# Designing an antibody Fv against LeuO

The target is the probable HTH-type transcriptional regulator LeuO from Salmonella enterica I.

Target sequence: MPEVKTEKPHLLDMGKPQLRMVDLNLLTVFDAVMQEQNITRAAHTLGMSQPAVSNAVARLKVMFNDELFVRYGRGIQPTARAFQLFGSVRQALQLGAK

Starting Fv, numbered sequentially along each chain: VH: EVQLEQSGAELMKPGASVKISCKATGYTITYFRMEWIKQRPGHSLEWIGEINPMFGKAYYNEKVKGKVTFTADASSNTAYMQLSSLTSEDSAVYYCARFTGPFAYWGQGTTLTVSS VL: DIELTQSPATLSVTPGDSVSLSCRASQSVDKYLHWYQQKSHESPRLLIKYASKLESGIPSRFSGSGSGTDFTLSINSVETEDFGVYFCQQDYADISTFGGGTKLDIK

The two are predicted to dock like this:
């Protein structure tokens, strides 16, 4: 299924207007899903229901115009785009937490 | 082409610890979870857990009772499984496999024998 | 944990026979059920993914069917290279599990 051929996402590339309209709560979901790569585990970490996490992921897909995560049962595999966004999302969460 | 090469067979005494390696070639381990599977002689396959190598975040089957620890080293493109306080019940072939949904890529297996 | 029950435990057949192997899940796993072949002293080899999709490089005499709780692996006209043990695996639940295996033997 997904085989990642290009491994090095462009760090710090946060294409416009992708992050200036994003709710910090959605970025928290993105971060948890990147870390867990499993919807059930991410939901537990966030204190959210599985449907709520899935809905947040759907909104992130629309915002970034990318699948971000390909589902395999309860497991997931991040896309190359998701890895590219990860550093910038983490940085945004650190600034927003102030 | 994706390949997973595991460290060689181990003969260990009860109470010892052992570390099994799984070196990946053909891809970068940080982008895919690594699965670990146990097979005792005459038994089926048992999923023992996985690691997300990018974050060092591991998830274990409850049945392993703190028996195993997963780590990964991005610079060597290698995942590791450490087993502690070995008993004869730890004697098995251990496999690593790359998560891609189903397990399409398996290591060749590492035979661990624990005997007094 | 979702339990997978494979039957029969052993099948003895002559090359050229057609066979079906059963895997039953204790609760629905949707289509997240995969089939593997393991020959003596080898690692498992993926045959069928998502209940019915043939893995690249696997002979077309292998096929899979089912969804939910009841799944079947079929081999049309068994060849000598097909003897070994077959396992089903679910990855629907957070803890993945395997069936007990079906051994395919020469009669």
């Amino acid at each position: 299924m997904p085989e990642v051929k290009t491994e090095k996402p462009h760090l710090l590339d946060m294409g416009k207007p992708q992050l200036r309209m994003v709710d910090l709560n959605l970025l928290t979901v993105f971060d948890a899903v990147m870390q867990e790569q499993n919807i059930t585990r991410a939901a537990h970490t966030l204190g959210m229901s599985q449907p709520a996490v899935s809905n947040a992921v759907a909104r992130l897909k629309v915002m970034f115009n990318d699948e971000l995560f390909v589902r395999y049962g309860r497991g997931i595999q991040p896309t190359a785009r998701a890895f590219q966004l990860f550093g910038s999302v983490r940085q945004a969460l650190q600034l927003g937490a102030k | 082409e994706v390949q997973l090469e595991q460290s060689g067979a181990e003969l260990m005494k009860p109470g010892a610890s052992v570390k099994i390696s799984c070196k990946a070639t053909g891809y970068t381990i940080t982008y895919f979870r690594m699965e670990w599977i146990k097979q005792r002689p005459g038994h089926s396959l048992e999923w023992i857990g996985e690691i997300n190598p990018m974050f060092g975040k591991a998830y274990y089957n409850e049945k392993v009772k703190g028996k195993v620890t997963f780590t990964a080293d991005a610079s060597s493109n290698t995942a590791y499984m450490q087993l502690s306080s070995l008993t004869s019940e730890d004697s098995a072939v251990y496999y690593c496999a790359r998560f891609t949904g189903p397990f399409a890529y398996w290591g060749q297996g590492t035979t661990l024998t624990v005997s007094s | 944990d979702i339990e997978l029950t494979q039957s029969p435990a052993t099948l003895s057949v002559t090359p050229g026979d057609s066979v079906s192997l059963s895997c039953r899940a204790s609760q629905s796993v949707d289509k997240y059920l995969h089939w593997y072949q393991q020959k003596s002293h080898e690692s498992p080899r993926l045959l069928i993914k998502y209940a019915s999709k043939l893995e690249s490089g696997i002979p077309s005499r292998f096929s899979g069917s089912g969804s939910g709780t009841d799944f079947t692996l079929s081999i049309n006209s068994v060849e000598t290279e097909d003897f070994g043990v077959y396992f089903c695996q679910q990855d629907y639940a957070d803890i993945s599990t395997f069936g007990g295996g079906t051994k395919l033997d020469i009669k």

Every structure and binding outcome described here is a computational prediction, and none comes from an assay.

Variant 1. The replacements are heavy-chain Tyr31 to His, heavy-chain Thr100 to Val and light-chain Tyr92 to Thr. Tyr31 rests against target Phe83 and hydrogen-bonds through its backbone to Gln77. Thr100 grazes target Tyr72, and Tyr92 grazes Gly73 and Arg74. Predicted affinity sinks below that of the starting design, which remains the running best. His31 keeps the old contacts, but light-chain Tyr32 and Tyr50 both slip off target Tyr72. No single replacement can be blamed.

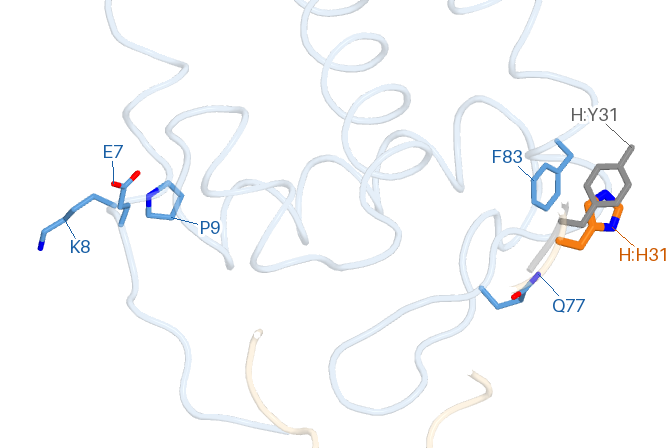
Heavy-chain Tyr31 to His near target Gln77 and Phe83, with the old side chain gray, the new one orange and target residues blue. These views use one predicted model apiece and draw its polar contacts as dashes; the text counts only contacts that most of the models share.

Variant 2. This variant combines heavy-chain Glu50 to Asp, heavy-chain Asn52 to His and light-chain Tyr32 to Trp. Glu50 forms a salt bridge with target Arg41, Asn52 hydrogen-bonds to the backbone of target Gln35, and Tyr32 lies against target Tyr72 and Gly73. The combination is predicted to be strongly affinity-reducing. The Fv cannot be placed reliably on the target. A shorter acid and bulkier rings could each disturb the fit, but their effects are inseparable here.

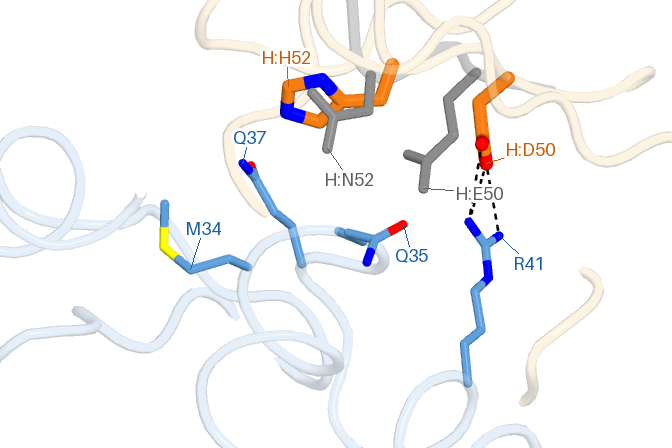
Heavy-chain Asn52 to His and Glu50 to Asp, with target Met34, Gln35, Gln37 and Arg41.

Variant 3. Here the replacements are heavy-chain Thr30 to Phe, heavy-chain Asn52 to Asp and light-chain Tyr50 to Met. Thr30 brushes target Phe83, Asn52 bonds to the target's Gln35 backbone, and Tyr50 leans on target Tyr72. Incorporating them is expected to reduce affinity sharply. Again no dependable binding mode emerges. Asp lacks the hydrogen-bond donor of Asn, making position 52 a suspect, though only one of three.

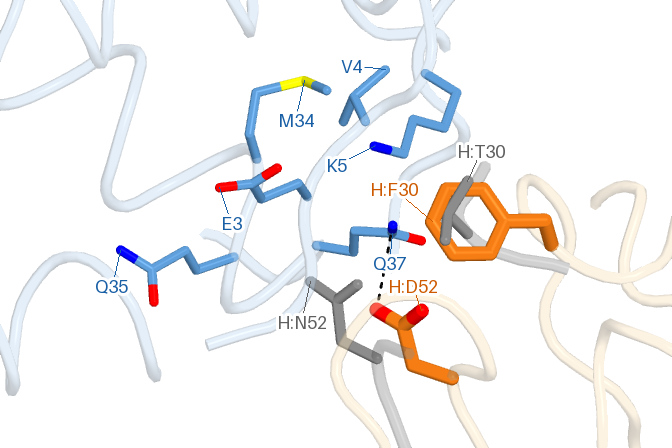
Heavy-chain Asn52 to Asp and Thr30 to Phe, with target residues including Val4, Met34 and Gln35.

Variant 4. Light-chain Tyr32 to Ile alters the CDR-L1 residue that covers target Tyr72 and Gly73. The variant's predicted affinity falls below the running best. Ile32 reaches Gly73 but not Tyr72, suggesting that a short, branched side chain spans this surface less well than a flat ring.

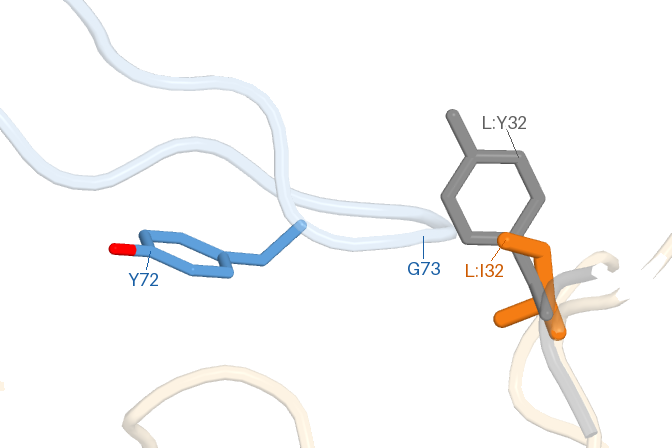
Light-chain Tyr32 to Ile beside target Tyr72 and Gly73.

Variant 5. Heavy-chain Arg98 to Pro changes a CDR-H3 residue in faint contact with target Glu3. In the modelled complex this is roughly affinity-neutral, and it is not kept. Pro98 meets target Met1, and heavy-chain Trp47 and light-chain Asp91 gain contact with target Arg74, while light-chain Tyr32 and Tyr50 leave target Tyr72. Gains may offset losses, so losing those Tyr72 contacts need not always be costly.

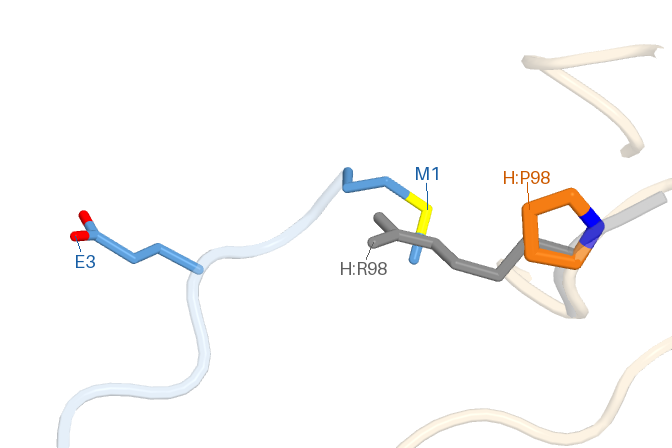
Heavy-chain Arg98 to Pro near target Met1 and Glu3.

Variant 6. Heavy-chain Glu50 to Trp replaces the CDR-H2 acid paired with target Arg41. Incorporating it is predicted to reduce affinity. Trp50 only skims target Glu36, Gln37 and Arg41. Heavy-chain Arg33 also loses its hold on target Gln37, and light-chain Tyr32 leaves target Tyr72. The large neutral ring probably both forfeits the charge pairing and displaces its neighbours.

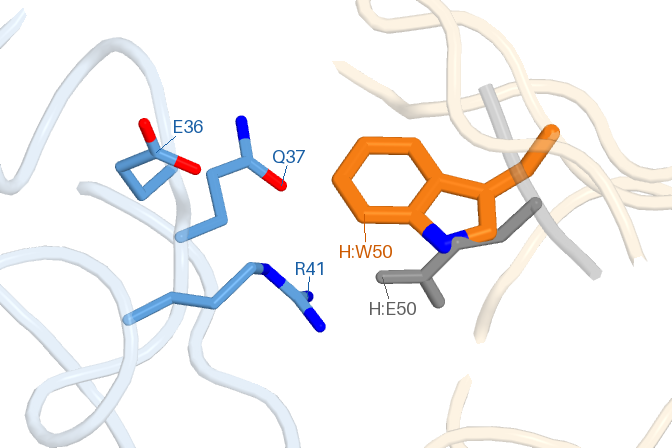
Heavy-chain Glu50 to Trp among target Glu36, Gln37 and Arg41.

Variant 7. Heavy-chain Phe32 to Leu changes a CDR-H1 residue lying against target Val4 and Gln77. Affinity probably drops far below the running best. There is no trustworthy complex from which to read new contacts. Leu is still hydrophobic, so the ring's shape may be what matters, either against Gln77 or in supporting the antibody loop.

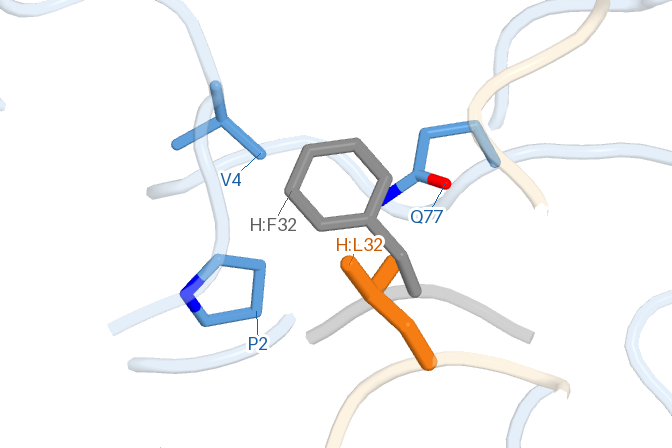
Heavy-chain Phe32 to Leu with target Pro2, Val4 and Gln77.

Variant 8. Heavy-chain Arg33 to Lys alters a CDR-H1 residue that touches target Gln37, hydrogen-bonds to its backbone and sits near the like charge of target Arg41. The change is predicted to be affinity-enhancing, and it enters the running best. Lys33 has the same contacts and still lies near Arg41, so the contacts do not explain the gain. Its smaller charged tip may simply fit more easily.

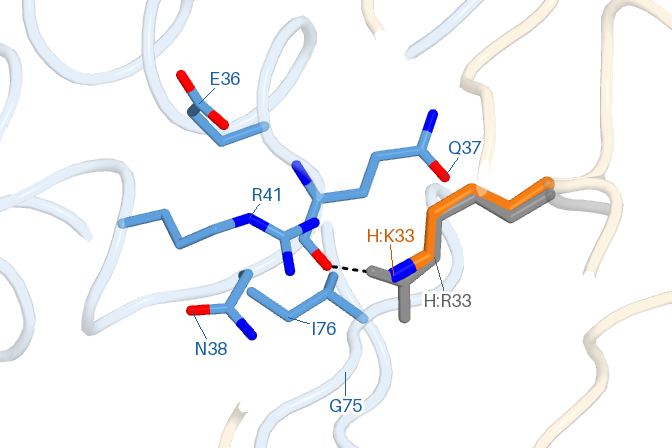
Heavy-chain Arg33 to Lys with target residues including Gln37, Asn38 and Arg41.

Variant 9. Heavy-chain Phe55 to Asp changes a CDR-H2 residue that, in the running best, contacts target Met34, Gln35, Phe86 and Arg90. Incorporating it is expected to reduce affinity greatly. The model finds no convincing placement for the Fv. A carboxylate may be poorly tolerated beside this partly hydrophobic patch, with target Asp31 also nearby.

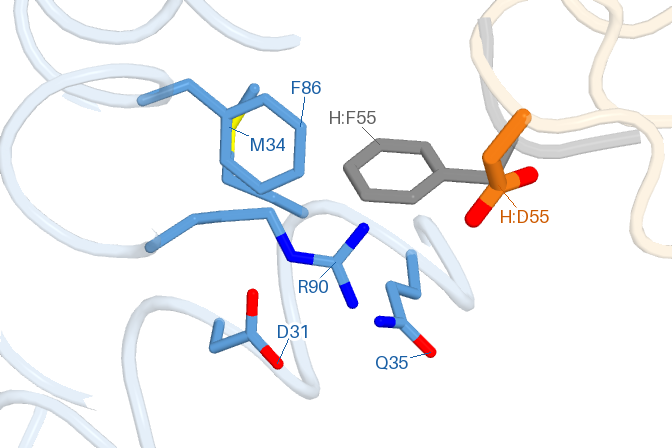
Heavy-chain Phe55 to Asp with target Asp31, Met34, Gln35, Phe86 and Arg90.

Variant 10. Heavy-chain Phe55 to Ser changes the same residue, which contacts target Met34, Gln35, Phe86 and Arg90. Predicted affinity rises above the running best, and Ser55 is carried forward with Lys33. The serine touches target Gln35 and hydrogen-bonds to its backbone, while heavy-chain Met54 gains contact with target Met34. A small neutral residue may let the loop settle closer. The trouble with Asp was therefore more likely its charge than the missing ring.

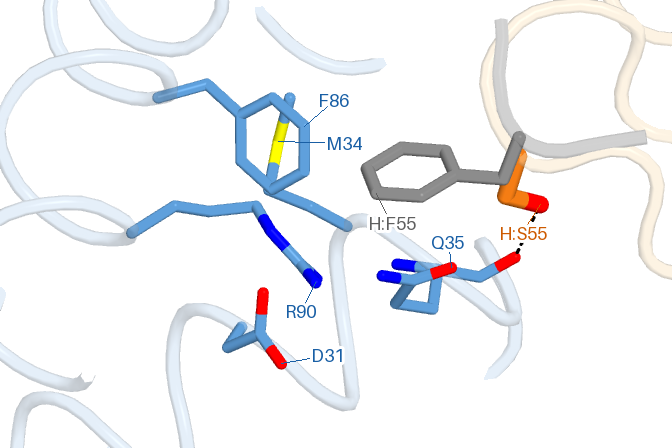
Heavy-chain Phe55 to Ser with target Asp31, Met34, Gln35, Phe86 and Arg90.

Variant 11. Light-chain Ser96 to Val alters a CDR-L3 residue resting against target Arg74. The replacement is computed to be about affinity-neutral and is left out. Val96 makes only slight contact with Arg74, heavy-chain Trp47 loses that same partner, and light-chain Tyr50 leaves target Tyr72. These contacts apparently contribute little here.

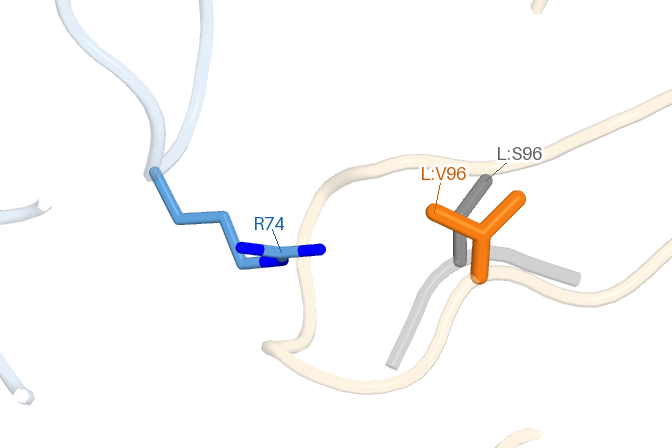
Light-chain Ser96 to Val beside target Arg74.

Variant 12. The replacements are heavy-chain Phe32 to Tyr, heavy-chain Thr100 to Gly and light-chain Tyr50 to Phe. Phe32 lies against target Gln77, Thr100 grazes target Tyr72, and Tyr50 leans on that same tyrosine. Incorporating them is predicted to boost affinity, and all three join the running best. Each new residue keeps its predecessor's contact, and both aromatic positions keep a ring. The contacts reveal neither why the set helps nor which member is responsible.

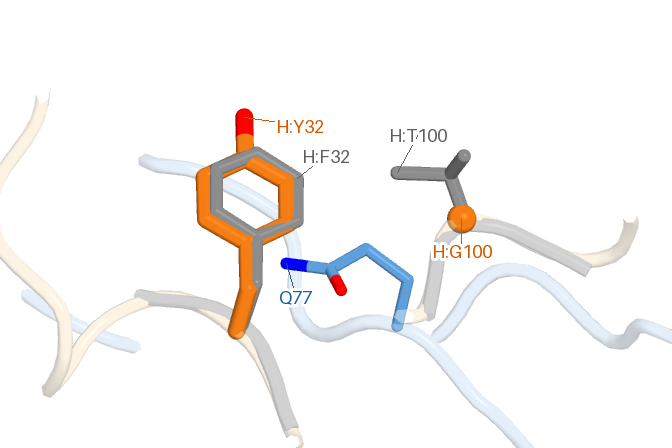
Heavy-chain Phe32 to Tyr and Thr100 to Gly, with target Gln77.

Variant 13. This variant combines heavy-chain Thr30 to Ala, heavy-chain Phe99 to Asp and light-chain Phe50 to Glu. Thr30 brushes target Phe83, Phe99 covers target Tyr72, Gly75 and Ile76, and Phe50 also meets Tyr72. Affinity probably sinks below the running best. Ala30 still brushes Phe83, but neither new acid holds a lasting contact with the target. Stripping the rings from around Tyr72 is the likely cost, though its division between them is unknown.

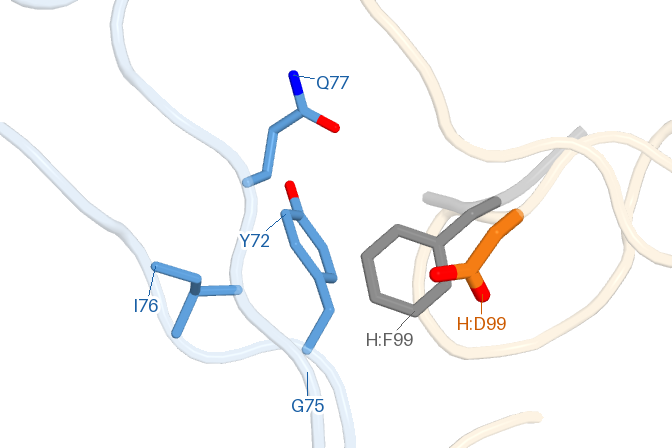
Heavy-chain Phe99 to Asp with target Tyr72, Gly75, Ile76 and Gln77.

Variant 14. Heavy-chain Asn52 to Gly removes a CDR-H2 side chain at a position now hydrogen-bonded to the backbone of target Met34 and Gln35. The change is predicted to be strongly affinity-reducing. Gly52 makes no persistent contact, and heavy-chain Met54 loses target Met34. The Asn amide probably anchors this loop to the end of the target helix. That fits variants 2 and 3, which also replaced it, although never alone.

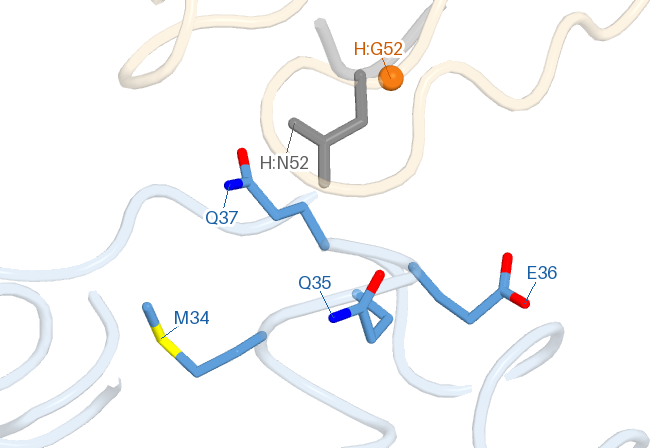
Heavy-chain Asn52 to Gly with target Met34, Gln35, Glu36 and Gln37.

Variant 15. Heavy-chain Phe99 to Asp now appears alone, changing the CDR-H3 ring that covers target Tyr72, Gly75 and Ile76. Incorporating it is expected to reduce affinity. Asp99 again fails to engage the target, probably because a short charged group cannot cover this largely nonpolar surface. This replacement could thus account for the decline in variant 13, without clearing its companions.

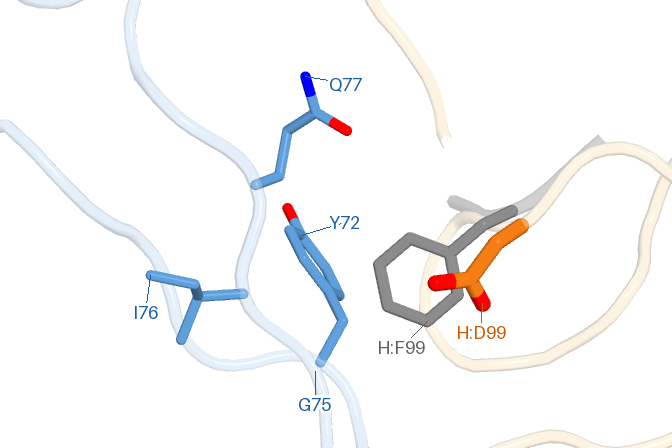
Heavy-chain Phe99 to Asp near target Tyr72, Gly75, Ile76 and Gln77.

Variant 16. Heavy-chain Tyr32 to Asp replaces the ring lying against target Gln77. Predicted affinity falls below the running best. Asp32 hydrogen-bonds to Gln77 and heavy-chain Asn52 gains contact with target Gln37, but heavy-chain Tyr31 loses its backbone bond to Gln77. Together with the Leu result, this suggests that position 32 needs an aromatic ring and that a new hydrogen bond is no substitute.

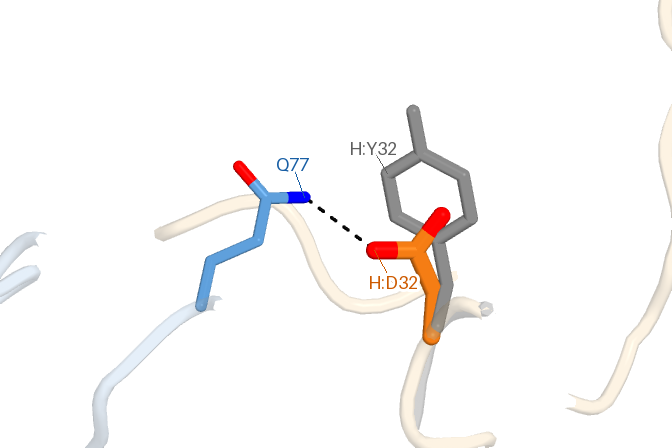
Heavy-chain Tyr32 to Asp beside target Gln77.

Variant 17. Heavy-chain Ser55 to Ala alters the residue that touches target Gln35 and hydrogen-bonds to its backbone. The change is modelled as roughly affinity-neutral, so Ser stays. Ala55 keeps the touch without the bond. The benefit in variant 10 therefore probably owes more to being small and uncharged than to hydrogen bonding.

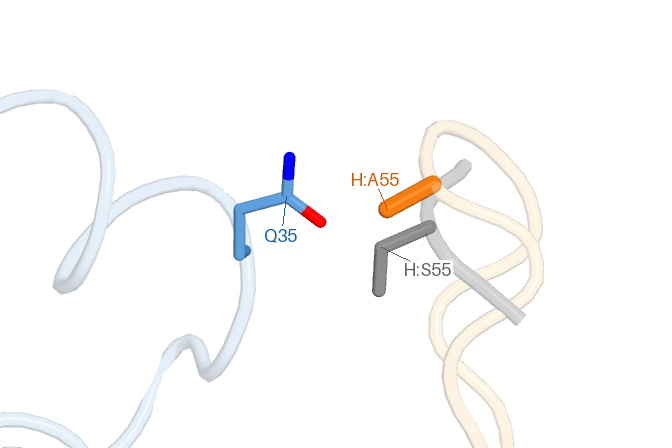
Heavy-chain Ser55 to Ala beside target Gln35.

Variant 18. Light-chain Tyr92 to Arg changes a CDR-L3 residue that only skims target Gly73 and Arg74. Incorporating it is not expected to alter affinity appreciably, and it is not kept. Arg92 lies near the like charge of target Arg71 at no evident cost, perhaps because solvent screens the charges at the interface's edge.

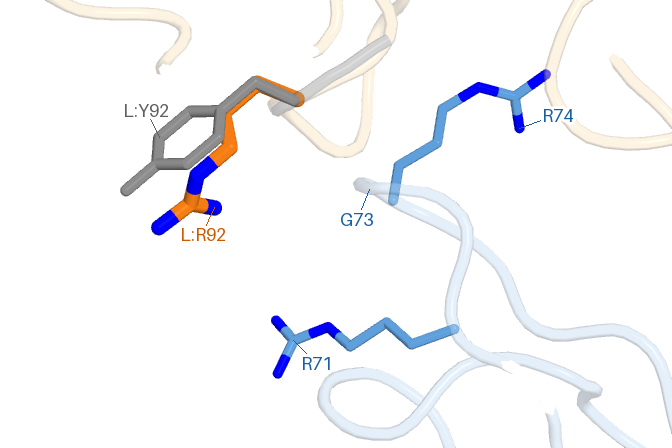
Light-chain Tyr92 to Arg with target Arg71, Gly73 and Arg74.

The best design overall is variant 12, carrying heavy-chain Phe32 to Tyr, Arg33 to Lys, Phe55 to Ser and Thr100 to Gly, plus light-chain Tyr50 to Phe. It is predicted to bind far better than the starting design, with a confidently modelled interface.

Final sequence: VH: EVQLEQSGAELMKPGASVKISCKATGYTITYYKMEWIKQRPGHSLEWIGEINPMSGKAYYNEKVKGKVTFTADASSNTAYMQLSSLTSEDSAVYYCARFGGPFAYWGQGTTLTVSS VL: DIELTQSPATLSVTPGDSVSLSCRASQSVDKYLHWYQQKSHESPRLLIKFASKLESGIPSRFSGSGSGTDFTLSINSVETEDFGVYFCQQDYADISTFGGGTKLDIK

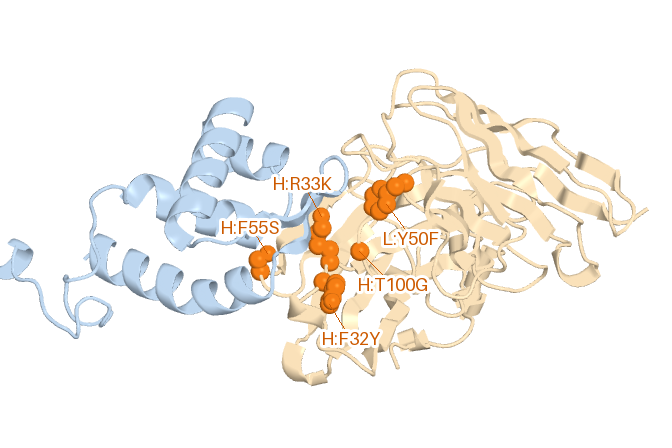
The whole final complex, with the target pale blue, the Fv pale orange and side chains that differ from the start as orange spheres.

Along the target's Met34 to Arg41 stretch, the predictions favor precise polar contacts from the heavy chain: Asn52 against the backbone of Met34 and Gln35, Glu50 paired with Arg41, and Lys over Arg at position 33 beside Gln37. Heavy-chain position 55 does best small and uncharged, as Ser or Ala, next to Met54, which covers target Met34, Phe83 and Phe86. Heavy-chain Lys57 pairs with target Glu36, heavy-chain Tyr59 rests on target Arg41, and light-chain Asp94 bonds to target Asn38, but these three and Met54 were never varied.

Along the target's Tyr72 to Gln77 stretch, the predictions favor aromatic rings: heavy-chain Phe99 over Tyr72, Gly75 and Ile76, heavy-chain Tyr32 against Gln77, and light-chain Tyr32 against Tyr72 and Gly73. Light-chain Phe50 and heavy-chain Tyr31 also contribute rings, but were changed only in combinations. Heavy-chain position 98 and light-chain positions 92 and 96 appear more tolerant. The predictions advise against Asp at heavy-chain positions 32, 55 and 99, Leu or Ile in place of the ring at heavy-chain or light-chain position 32 respectively, Trp in place of heavy-chain Glu50, and giving up heavy-chain Asn52.